# Reading an antibody interface with a bacterial DUF6194 protein

A tyrosine on a loop marks this site on the target, a bacterial DUF6194 domain-containing protein. It shares the surface with other aromatic residues and several charged loops. The binder is an antibody Fv.

Target: MAVFLRGVYESEESNLHGDSYFFYDPERKFPFATLLTSNAHDQASDLDRPGVFRLNIGVGSDTYHSMFGQQPPFPRDGGIVNTGHDFTALDQIMPHPVYAAMSWVCVLNPGEATLEAVKRLLAEAYELDVKKHAERKARGGS

Starting design: VH: QVQLQESGPGLVAPSQSLSITCTVSGFLLSIHDMNWVRQPPGKGLEWLGMILLLGLAYYNSALKSRLSISKDNSKSQVFLKMNSLHTDDTARYYCARLDGTSLAYWGQGTTLTVSS VL: DIVLTQSPASLSASVGETVTITCRASGNINNYLAWYQQKQGKSPQLLVYYASKLADGVPSRFSGSGSGTQYSLKINSLQPEDFGSYYCQHSYNTLATFGGGTKLEIK

This is the structural model for those sequences.
């Protein structure tokens, strides 16, 4: 189930953007989704536009493959993946411009076109994080 | 209270490898990008690389072939490895936390001397 | 790669003076520029971020300014504790670089 848990993003100097990090894991070691509101992390999506945000979601490799095919390699330093997408487009599910190699996807300002799909992707990302947490706990790991 | 502390071998011979650990407390490695910076004696700061919150690492292009940055979120540790050391690698090595686009928190640094 | 050119490389000034240190970027860095102070034997400390915003605890006599490719750090009414080295730094989208530094000596 998608969780309304907001990861703690606190810095005495850098809390100007209101970024959110979403975890199942109670120790908050492995986010399953993030929400970014500025170009502070990358310029791929031009997030400095007023009211624009990018929701990033860590889906499974099979789900990524069914949507976009083979994951691209990690981008070069300072770059973005070369998938042909316009990463500034709103309400369109796309590969993550940096983390697509790890099966992350993104969407800017999800609305009527993508909201139902986004809910399903978030539920999957959450369940993957639950499963990974359970596997770590079963091994006696923390 | 945010704390960062580097630990390393102090003295290493040329051609050997370096391993330095940054141990952090008071914050989550899962939501902060971490950086390594060095400073040779009497010289300026040199950025070595960063590890992003999801584990992807980027490096100073001049040093990329010799560097590896990794982390263990469960242990609150970030690792710097550098191969094929030269005497020019003698420096104080710092880890630092990126807040937005600036390095807001620094460790005290650890000195590496590369000498025969 | 962005290159930062800091000037001057060294500067001597008296207590009470106003000094300005500049940082020129090889391309537009959109205010993603920070300033650090490093006292002898100590770690760098953040003074200014996002070109003009003061970090917590930094005295108001420090100010940052600039845009595009040209940035400055100004220290009004210089104090003895301001002695040390100053660095500008750009970090954006997995790339980071430091200026060459400015050593500030107080007479």
């Amino acid at each position: 189930m998608a969780v309304f848990l907001r990861g703690v993003y606190e810095s005495e100097e850098s809390n100007l953007h209101g970024d959110s990090y979403f975890f199942y894991d109670p120790e908050r070691k492995f986010p399953f989704a993030t929400l970014l509101t500025s170009n502070a992390h990358d310029q791929a999506s031009d997030l400095d536009r007023p009211g624009v945000f990018r929701l990033n979601i860590g889906v499974g490799s099979d789900t990524y493959h069914s949507m976009f095919g083979q994951q691209p390699p990690f981008p070069r330093d300072g770059g973005i993946v070369n998938t042909g997408h316009d990463f500034t487009a709103l309400d369109q599910i796309m590969p993550h411009p940096v983390y697509a190699a790890m099966s992350w996807v993104c969407v800017l300002n999800p609305g009527e076109a993508t909201l139902e799909a986004v809910k399903r992707l978030l539920a999957e990302a959450y369940e993957l994080d639950v499963k990974k947490h359970a596997e770590r706990k079963a091994r006696g790991g923390s | 209270q945010v704390q960062l502390q580097e630990s390393g071998p102090g003295l290493v011979a040329p051609s050997q490898s370096l391993s330095i650990t940054c141990t952090v407390s008071g914050f989550l490695l899962s939501i902060h990008d971490m950086n390594w910076v060095r400073q040779p004696p009497g010289k300026g700061l040199e950025w070595l690389g960063m590890i992003l919150l999801l584990g992807l690492a980027y490096y100073n292009s001049a040093l990329k072939s010799r560097l590896s940055i990794s982390k263990d979120n469960s242990k609150s540790q970030v690792f710097l490895k550098m191969n094929s050391l030269h005497t020019d690698d003698t420096a104080r090595y710092y880890c630092a936390r990126l807040d937005g686009t600036s390095l807001a928190y620094w460790g005290q640094g650890t000195t590496l001397t590369v000498s025969s | 790669d962005i290159v930062l050119t800091q000037s001057p490389a060294s500067l001597s000034a008296s207590v009470g003076e106003t000094v300005t240190i500049t940082c020129r970027a090889s391309g537009n860095i959109n205010n993603y520029l920070a300033w650090y102070q490093q006292k002898q034997g100590k770690s760098p400390q953040l003074l200014v971020y996002y070109a003009s915003k003061l970090a917590d605890g930094v005295p108001s006599r420090f100010s940052g300014s600039g845009s595009g490719t040209q940035y400055s750090l100004k220290i009004n009414s210089l104090q003895p504790e301001d002695f040390g080295s100053y660095y500008c730094q750009h970090s954006y989208n997995t790339l980071a670089t430091f200026g060459g530094g400015t050593k500030l000596e107080i007479k």

That tyrosine, Tyr99, initially meets VH Leu52 and VH Leu54 in CDR-H2. Antibody residues carry VH or VL, unprefixed residues belong to the target, and numbering is sequential along each chain. Every structure here, and every gain, loss or neutral result, is a computed estimate rather than a measurement.

1. VH Leu54Ile/Gly100Tyr is strongly disfavored by the calculation. In the starting design, VH Leu54 nestles against Pro31, Tyr99 and Trp104, while VH Gly100 in CDR-H3 grazes Ala40. The variant cannot be placed reliably. Altered branching or the added ring might spoil the fit, and neither swap is kept.

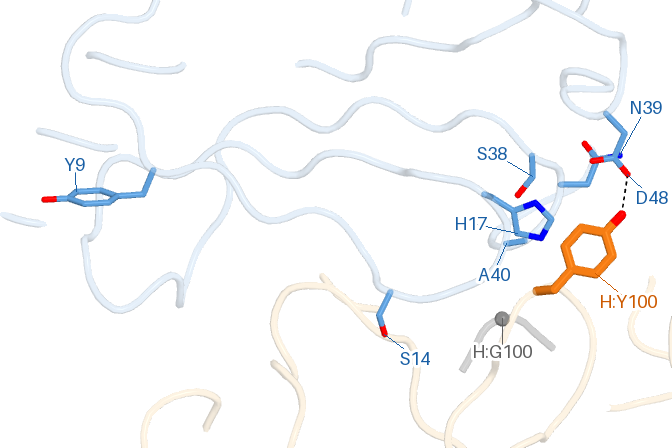
VH Gly100Tyr is shown near His17, Asn39 and Ala40, with the old side chain gray, the new one orange and target residues blue. The close-ups each come from a single predicted structure, whose polar contacts are dashed; only those that persist from model to model count as bonds in the text.

2. With VH Leu103Thr, predicted binding is greatly improved. Neither side chain at this CDR-H3 position makes a lasting target contact, so the effect is probably indirect. The pose shifts: VH Asp99 is no longer close to the similarly charged Glu13, and VH Tyr58 reaches Gly78, although VL Thr94 loses its hydrogen bond to the Gly78 backbone. Relief of repulsion may contribute. This becomes the working design.

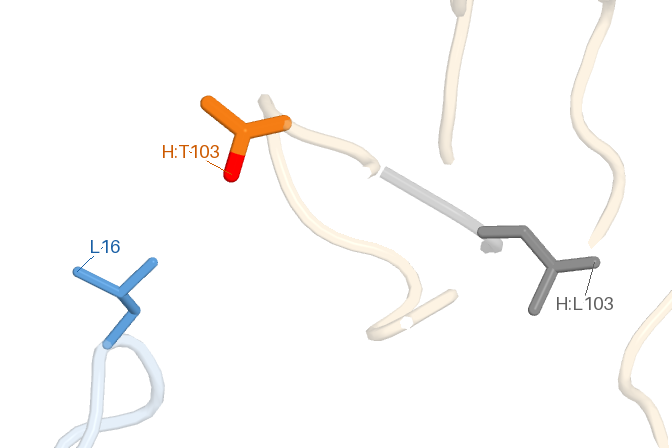
VH Leu103Thr appears with Leu16, the old binder laid onto the new pose.

3. VH Leu56Asp/VL Tyr92Gly is predicted to be severely damaging and is dropped. VH Leu56 had rested against Phe74 and Tyr99, and VL Tyr92 against Gln43. No dependable pose emerges. Placing a carboxylate beside aromatic rings and deleting a CDR-L3 ring could each be costly.

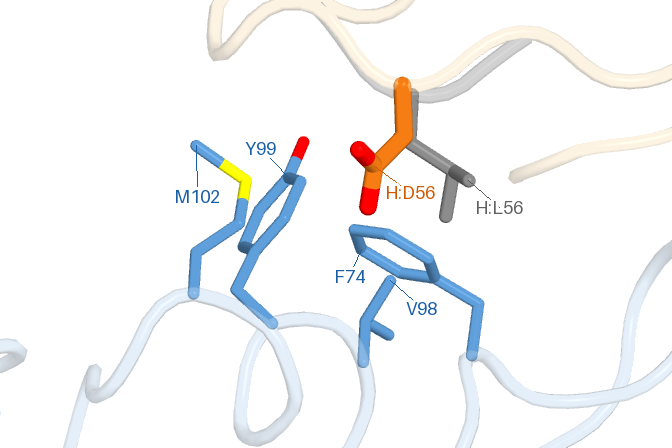
VH Leu56Asp is overlaid on the earlier pose near Phe74 and Tyr99.

4. For VH Leu28Asp/Tyr58Gly, predicted affinity is lower. In a shifted pose, VH position 28 in CDR-H1 exchanges contact with Arg28 for hydrogen bonds to Ser11 and, through its own backbone, Glu13. VH Gly58 only brushes Phe74 and Arg76, whereas the tyrosine lay against Asp77 and Gly78. The new bonds apparently fail to offset the losses, and the working design stands.

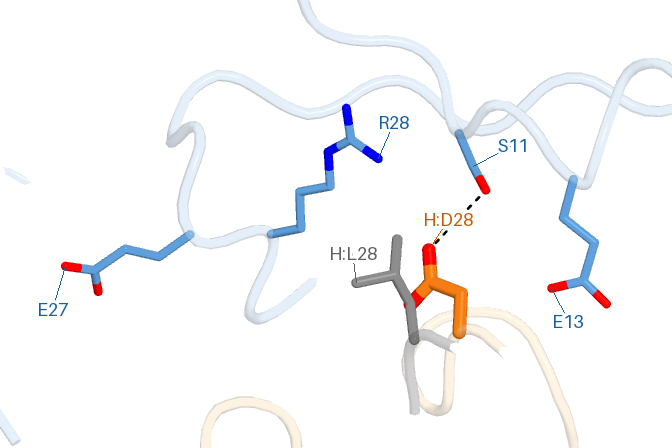
VH Leu28Asp is drawn with Ser11, Glu13, Glu27 and Arg28.

5. VH Ile31Arg sharply reduces predicted binding and is discarded. The CDR-H1 isoleucine lies against Tyr21 and Phe23, while the arginine variant yields no trustworthy pose. A long, charged side chain probably fits poorly on this aromatic patch.

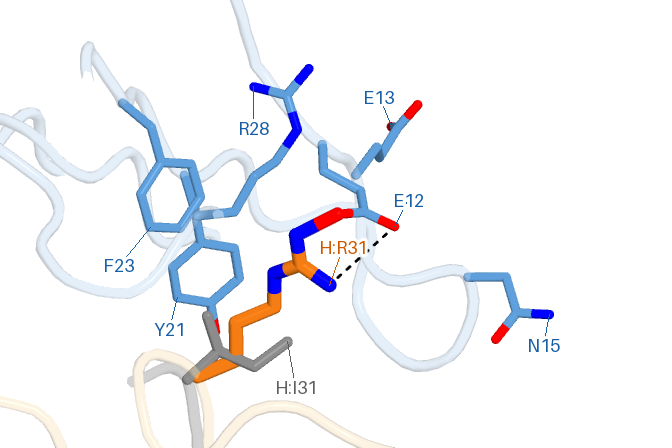
VH Ile31Arg is shown near Glu13, Tyr21, Phe23 and Arg28.

6. VH Thr101Gly/VL Thr94Asn is predicted to be tolerated. VH position 101 trades glancing contact with Leu16 and His17 for an equally faint one with Ala40. VL position 94 leaves Asp42 and skims His41 and Val98. Gains and losses elsewhere may balance, and with no net benefit the swaps are left behind.

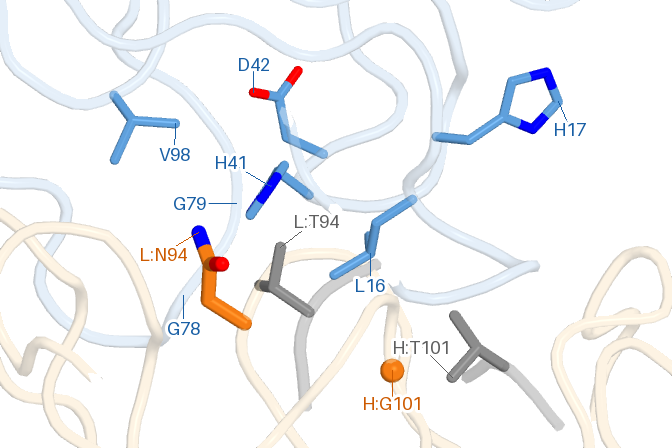
VL Thr94Asn and VH Thr101Gly appear with Leu16, His17, His41, Asp42 and Val98.

7. VL Leu95Arg leaves predicted binding essentially unchanged. The CDR-L3 leucine touches Asp77 and Gly78; arginine stays against Asp77 and hydrogen-bonds to its backbone. No salt bridge appears despite the opposite charges, which may explain the lack of gain. The working design keeps leucine.

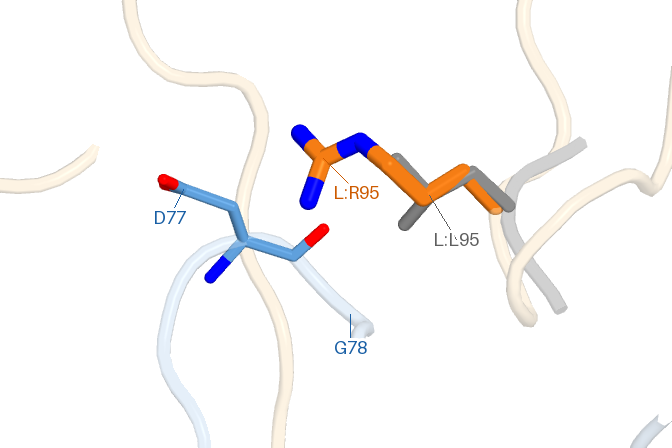
VL Leu95Arg is drawn beside Asp77 and Gly78.

8. The calculation favors VH Tyr58Asn/Gly100Ser, and both swaps are carried forward. VH Asn58 retains contact with Asp77 but gives up Gly78, while VH Ser100 grazes His17 just as glycine did. Framework residue VH Lys64 settles against Asp77, and VH Leu56 loses Tyr99. A compact polar side chain may suit the Asp77 loop, but the contacts do not clearly explain the gain or assign it to either swap.

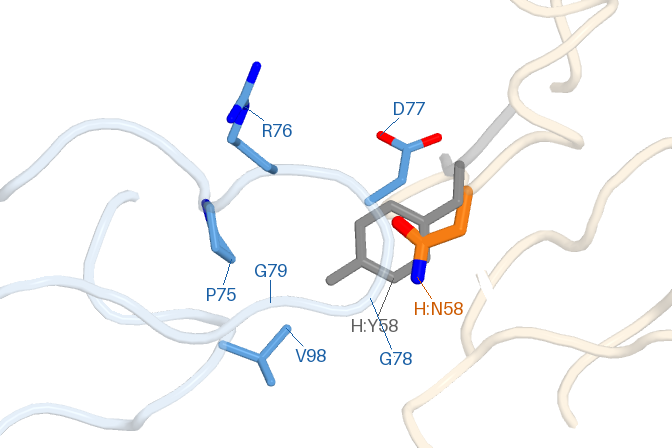
VH Tyr58Asn is shown with Arg76, Asp77 and Gly78.

9. VH Leu54Ile/Thr101Ser is predicted to be damaging. VH Ile54 keeps Tyr99 and Trp104 but exchanges Pro31 for Met102, and VH Ser101 loses the threonine's contacts with Asn15 and Leu16. As in variant 1, isoleucine may match this hydrophobic surface less well than leucine, though both comparisons include another swap. Neither change is adopted.

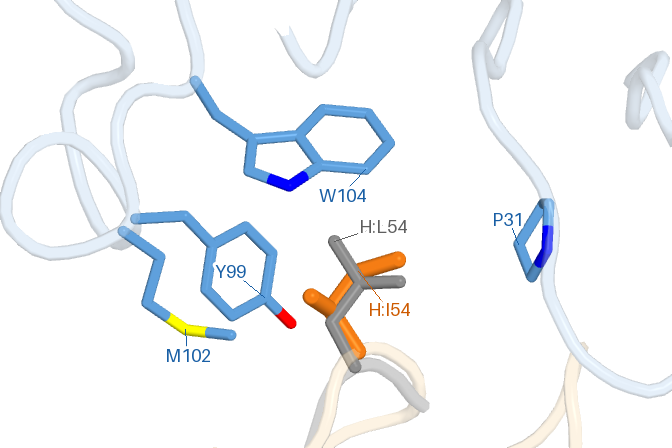
VH Leu54Ile appears among Pro31, Tyr99, Met102 and Trp104.

10. With VH Leu52Val/Tyr59Lys, predicted affinity is lower, so the working design stays. The shorter VH Val52 still reaches Tyr99, but VH Lys59 only skims Asp77, to which the tyrosine's backbone had hydrogen-bonded. VH Leu54 also slips from Pro31, and VH Lys64 no longer rests against Asp77. Either swap might loosen the seating of CDR-H2.

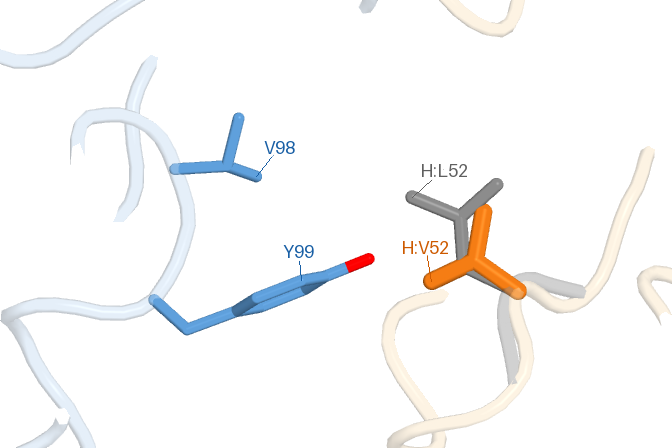
VH Leu52Val is drawn with Val98 and Tyr99.

11. VH Ile31Thr is predicted to be tolerated, with no clear gain, and is not retained. Threonine holds Tyr21 while releasing Phe23. Set beside variant 5, this suggests that the position accepts some polarity if the side chain stays compact and uncharged.

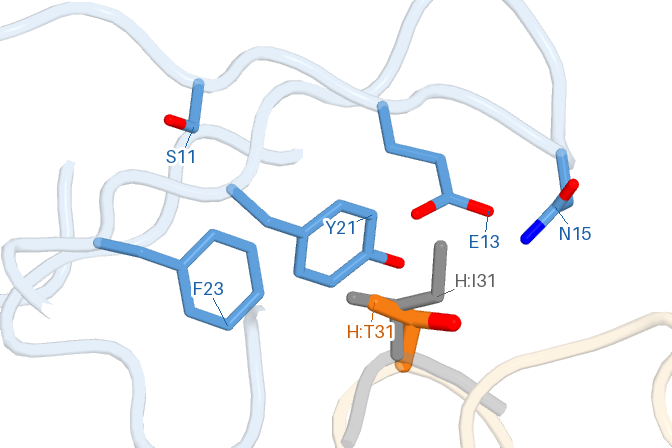
VH Ile31Thr is shown near Tyr21 and Phe23.

12. VH Leu53Phe/Tyr59Phe is predicted to be advantageous and joins the working design. VH Leu53 touched only Tyr21, whereas phenylalanine also reaches Thr34 and His41. VH Phe59 loses the backbone hydrogen bond to Asp77, and VH Asn58 also leaves that residue. Meanwhile VL Tyr32 gains contacts with Asn39 and Gln43, and VL Asn93 forms a backbone hydrogen bond with Gly79. The broader reach of VH Phe53 is a plausible cause, though that swap is not tested alone.

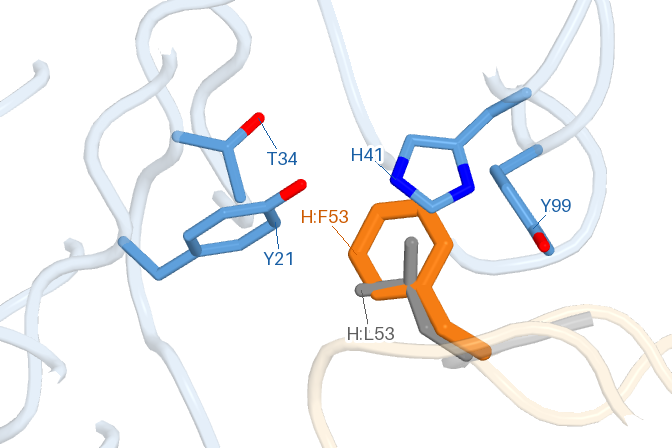
VH Leu53Phe appears with Tyr21, Thr34, His41 and Tyr99.

13. VL Thr94His is disfavored by the calculation and set aside. Both side chains touch Asp42, but histidine hydrogen-bonds to the backbone of His41 in place of Gly79. Hydrogen bonds from VH Asp33 to His41 and from the VH Leu54 backbone to Tyr99 disappear, suggesting that the larger ring disturbs the surrounding interface.

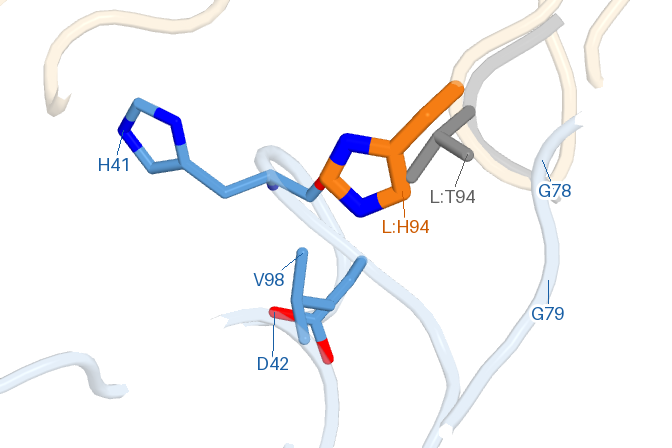
VL Thr94His is drawn near His41, Asp42 and Gly79.

14. After VH Ser30Val, predicted binding is reduced. The CDR-H1 serine sits against Phe23 and Lys29 and hydrogen-bonds to the Arg28 backbone; valine keeps only Phe23. Losing the hydroxyl probably outweighs the contacts gained nearby, and serine stays.

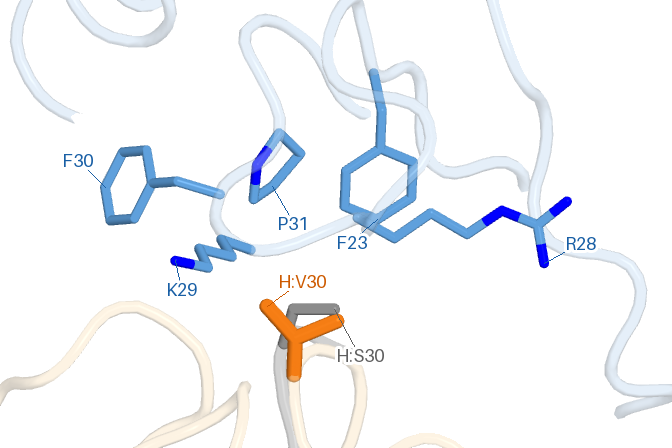
VH Ser30Val is shown with Phe23, Arg28 and Lys29.

15. For VH Leu28Gln/Asp33Ala, predicted affinity is far lower. VH Leu28 had leaned against Arg28, and VH Asp33 had hydrogen-bonded to His41, which an alanine side chain cannot do. The variant's placement is too uncertain to show which swap matters more, and neither is kept.

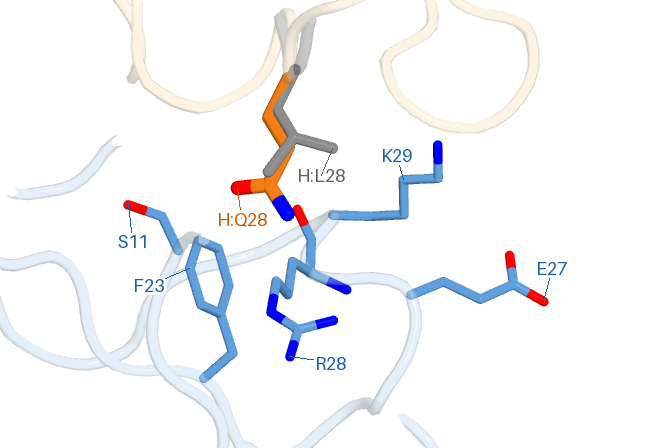
VH Leu28Gln is overlaid on the earlier pose near Glu27, Arg28 and Lys29.

The best design overall is variant 12, carrying VH Leu53Phe/Tyr58Asn/Tyr59Phe/Gly100Ser/Leu103Thr with VL unchanged. Its predicted binding is greatly improved over the start, and its interface is modelled with confidence.

Final design: VH: QVQLQESGPGLVAPSQSLSITCTVSGFLLSIHDMNWVRQPPGKGLEWLGMILFLGLANFNSALKSRLSISKDNSKSQVFLKMNSLHTDDTARYYCARLDSTSTAYWGQGTTLTVSS VL: DIVLTQSPASLSASVGETVTITCRASGNINNYLAWYQQKQGKSPQLLVYYASKLADGVPSRFSGSGSGTQYSLKINSLQPEDFGSYYCQHSYNTLATFGGGTKLEIK

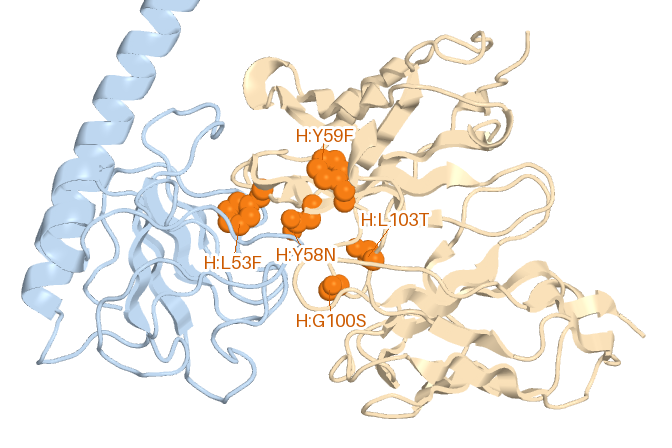
The final complex shows the target in pale blue, the binder in pale orange and side chains that differ from the start as orange spheres.

The predictions favor a hydrophobic CDR-H2 around Tyr99: VH Leu52 and VH Leu54 on that residue, the latter also meeting Pro31 and Trp104, VH Leu56 against Phe74, and an aromatic ring at VH 53 reaching Tyr21, Thr34 and His41. In CDR-H1 they favor a small hydrogen-bonding residue at VH 30 and a compact, uncharged one at VH 31. Paired swaps also support keeping VH Leu28 against Arg28 and VH Asp33 bonded to His41.

Around this core, the favored design has VL Tyr32 and VL Tyr92 against Gln43, VL Thr94 bonded to the Gly79 backbone, and VH Lys64 in a salt bridge with Asp77. Threonine is strongly preferred to leucine at VH 103, despite lacking direct contact. The calculations discourage arginine at VH 31, valine at VH 30 and histidine at VL 94. Less certainly, they argue against charge at VH 56, a bulky ring at VH 100, and reshaping the leucines that meet Tyr99.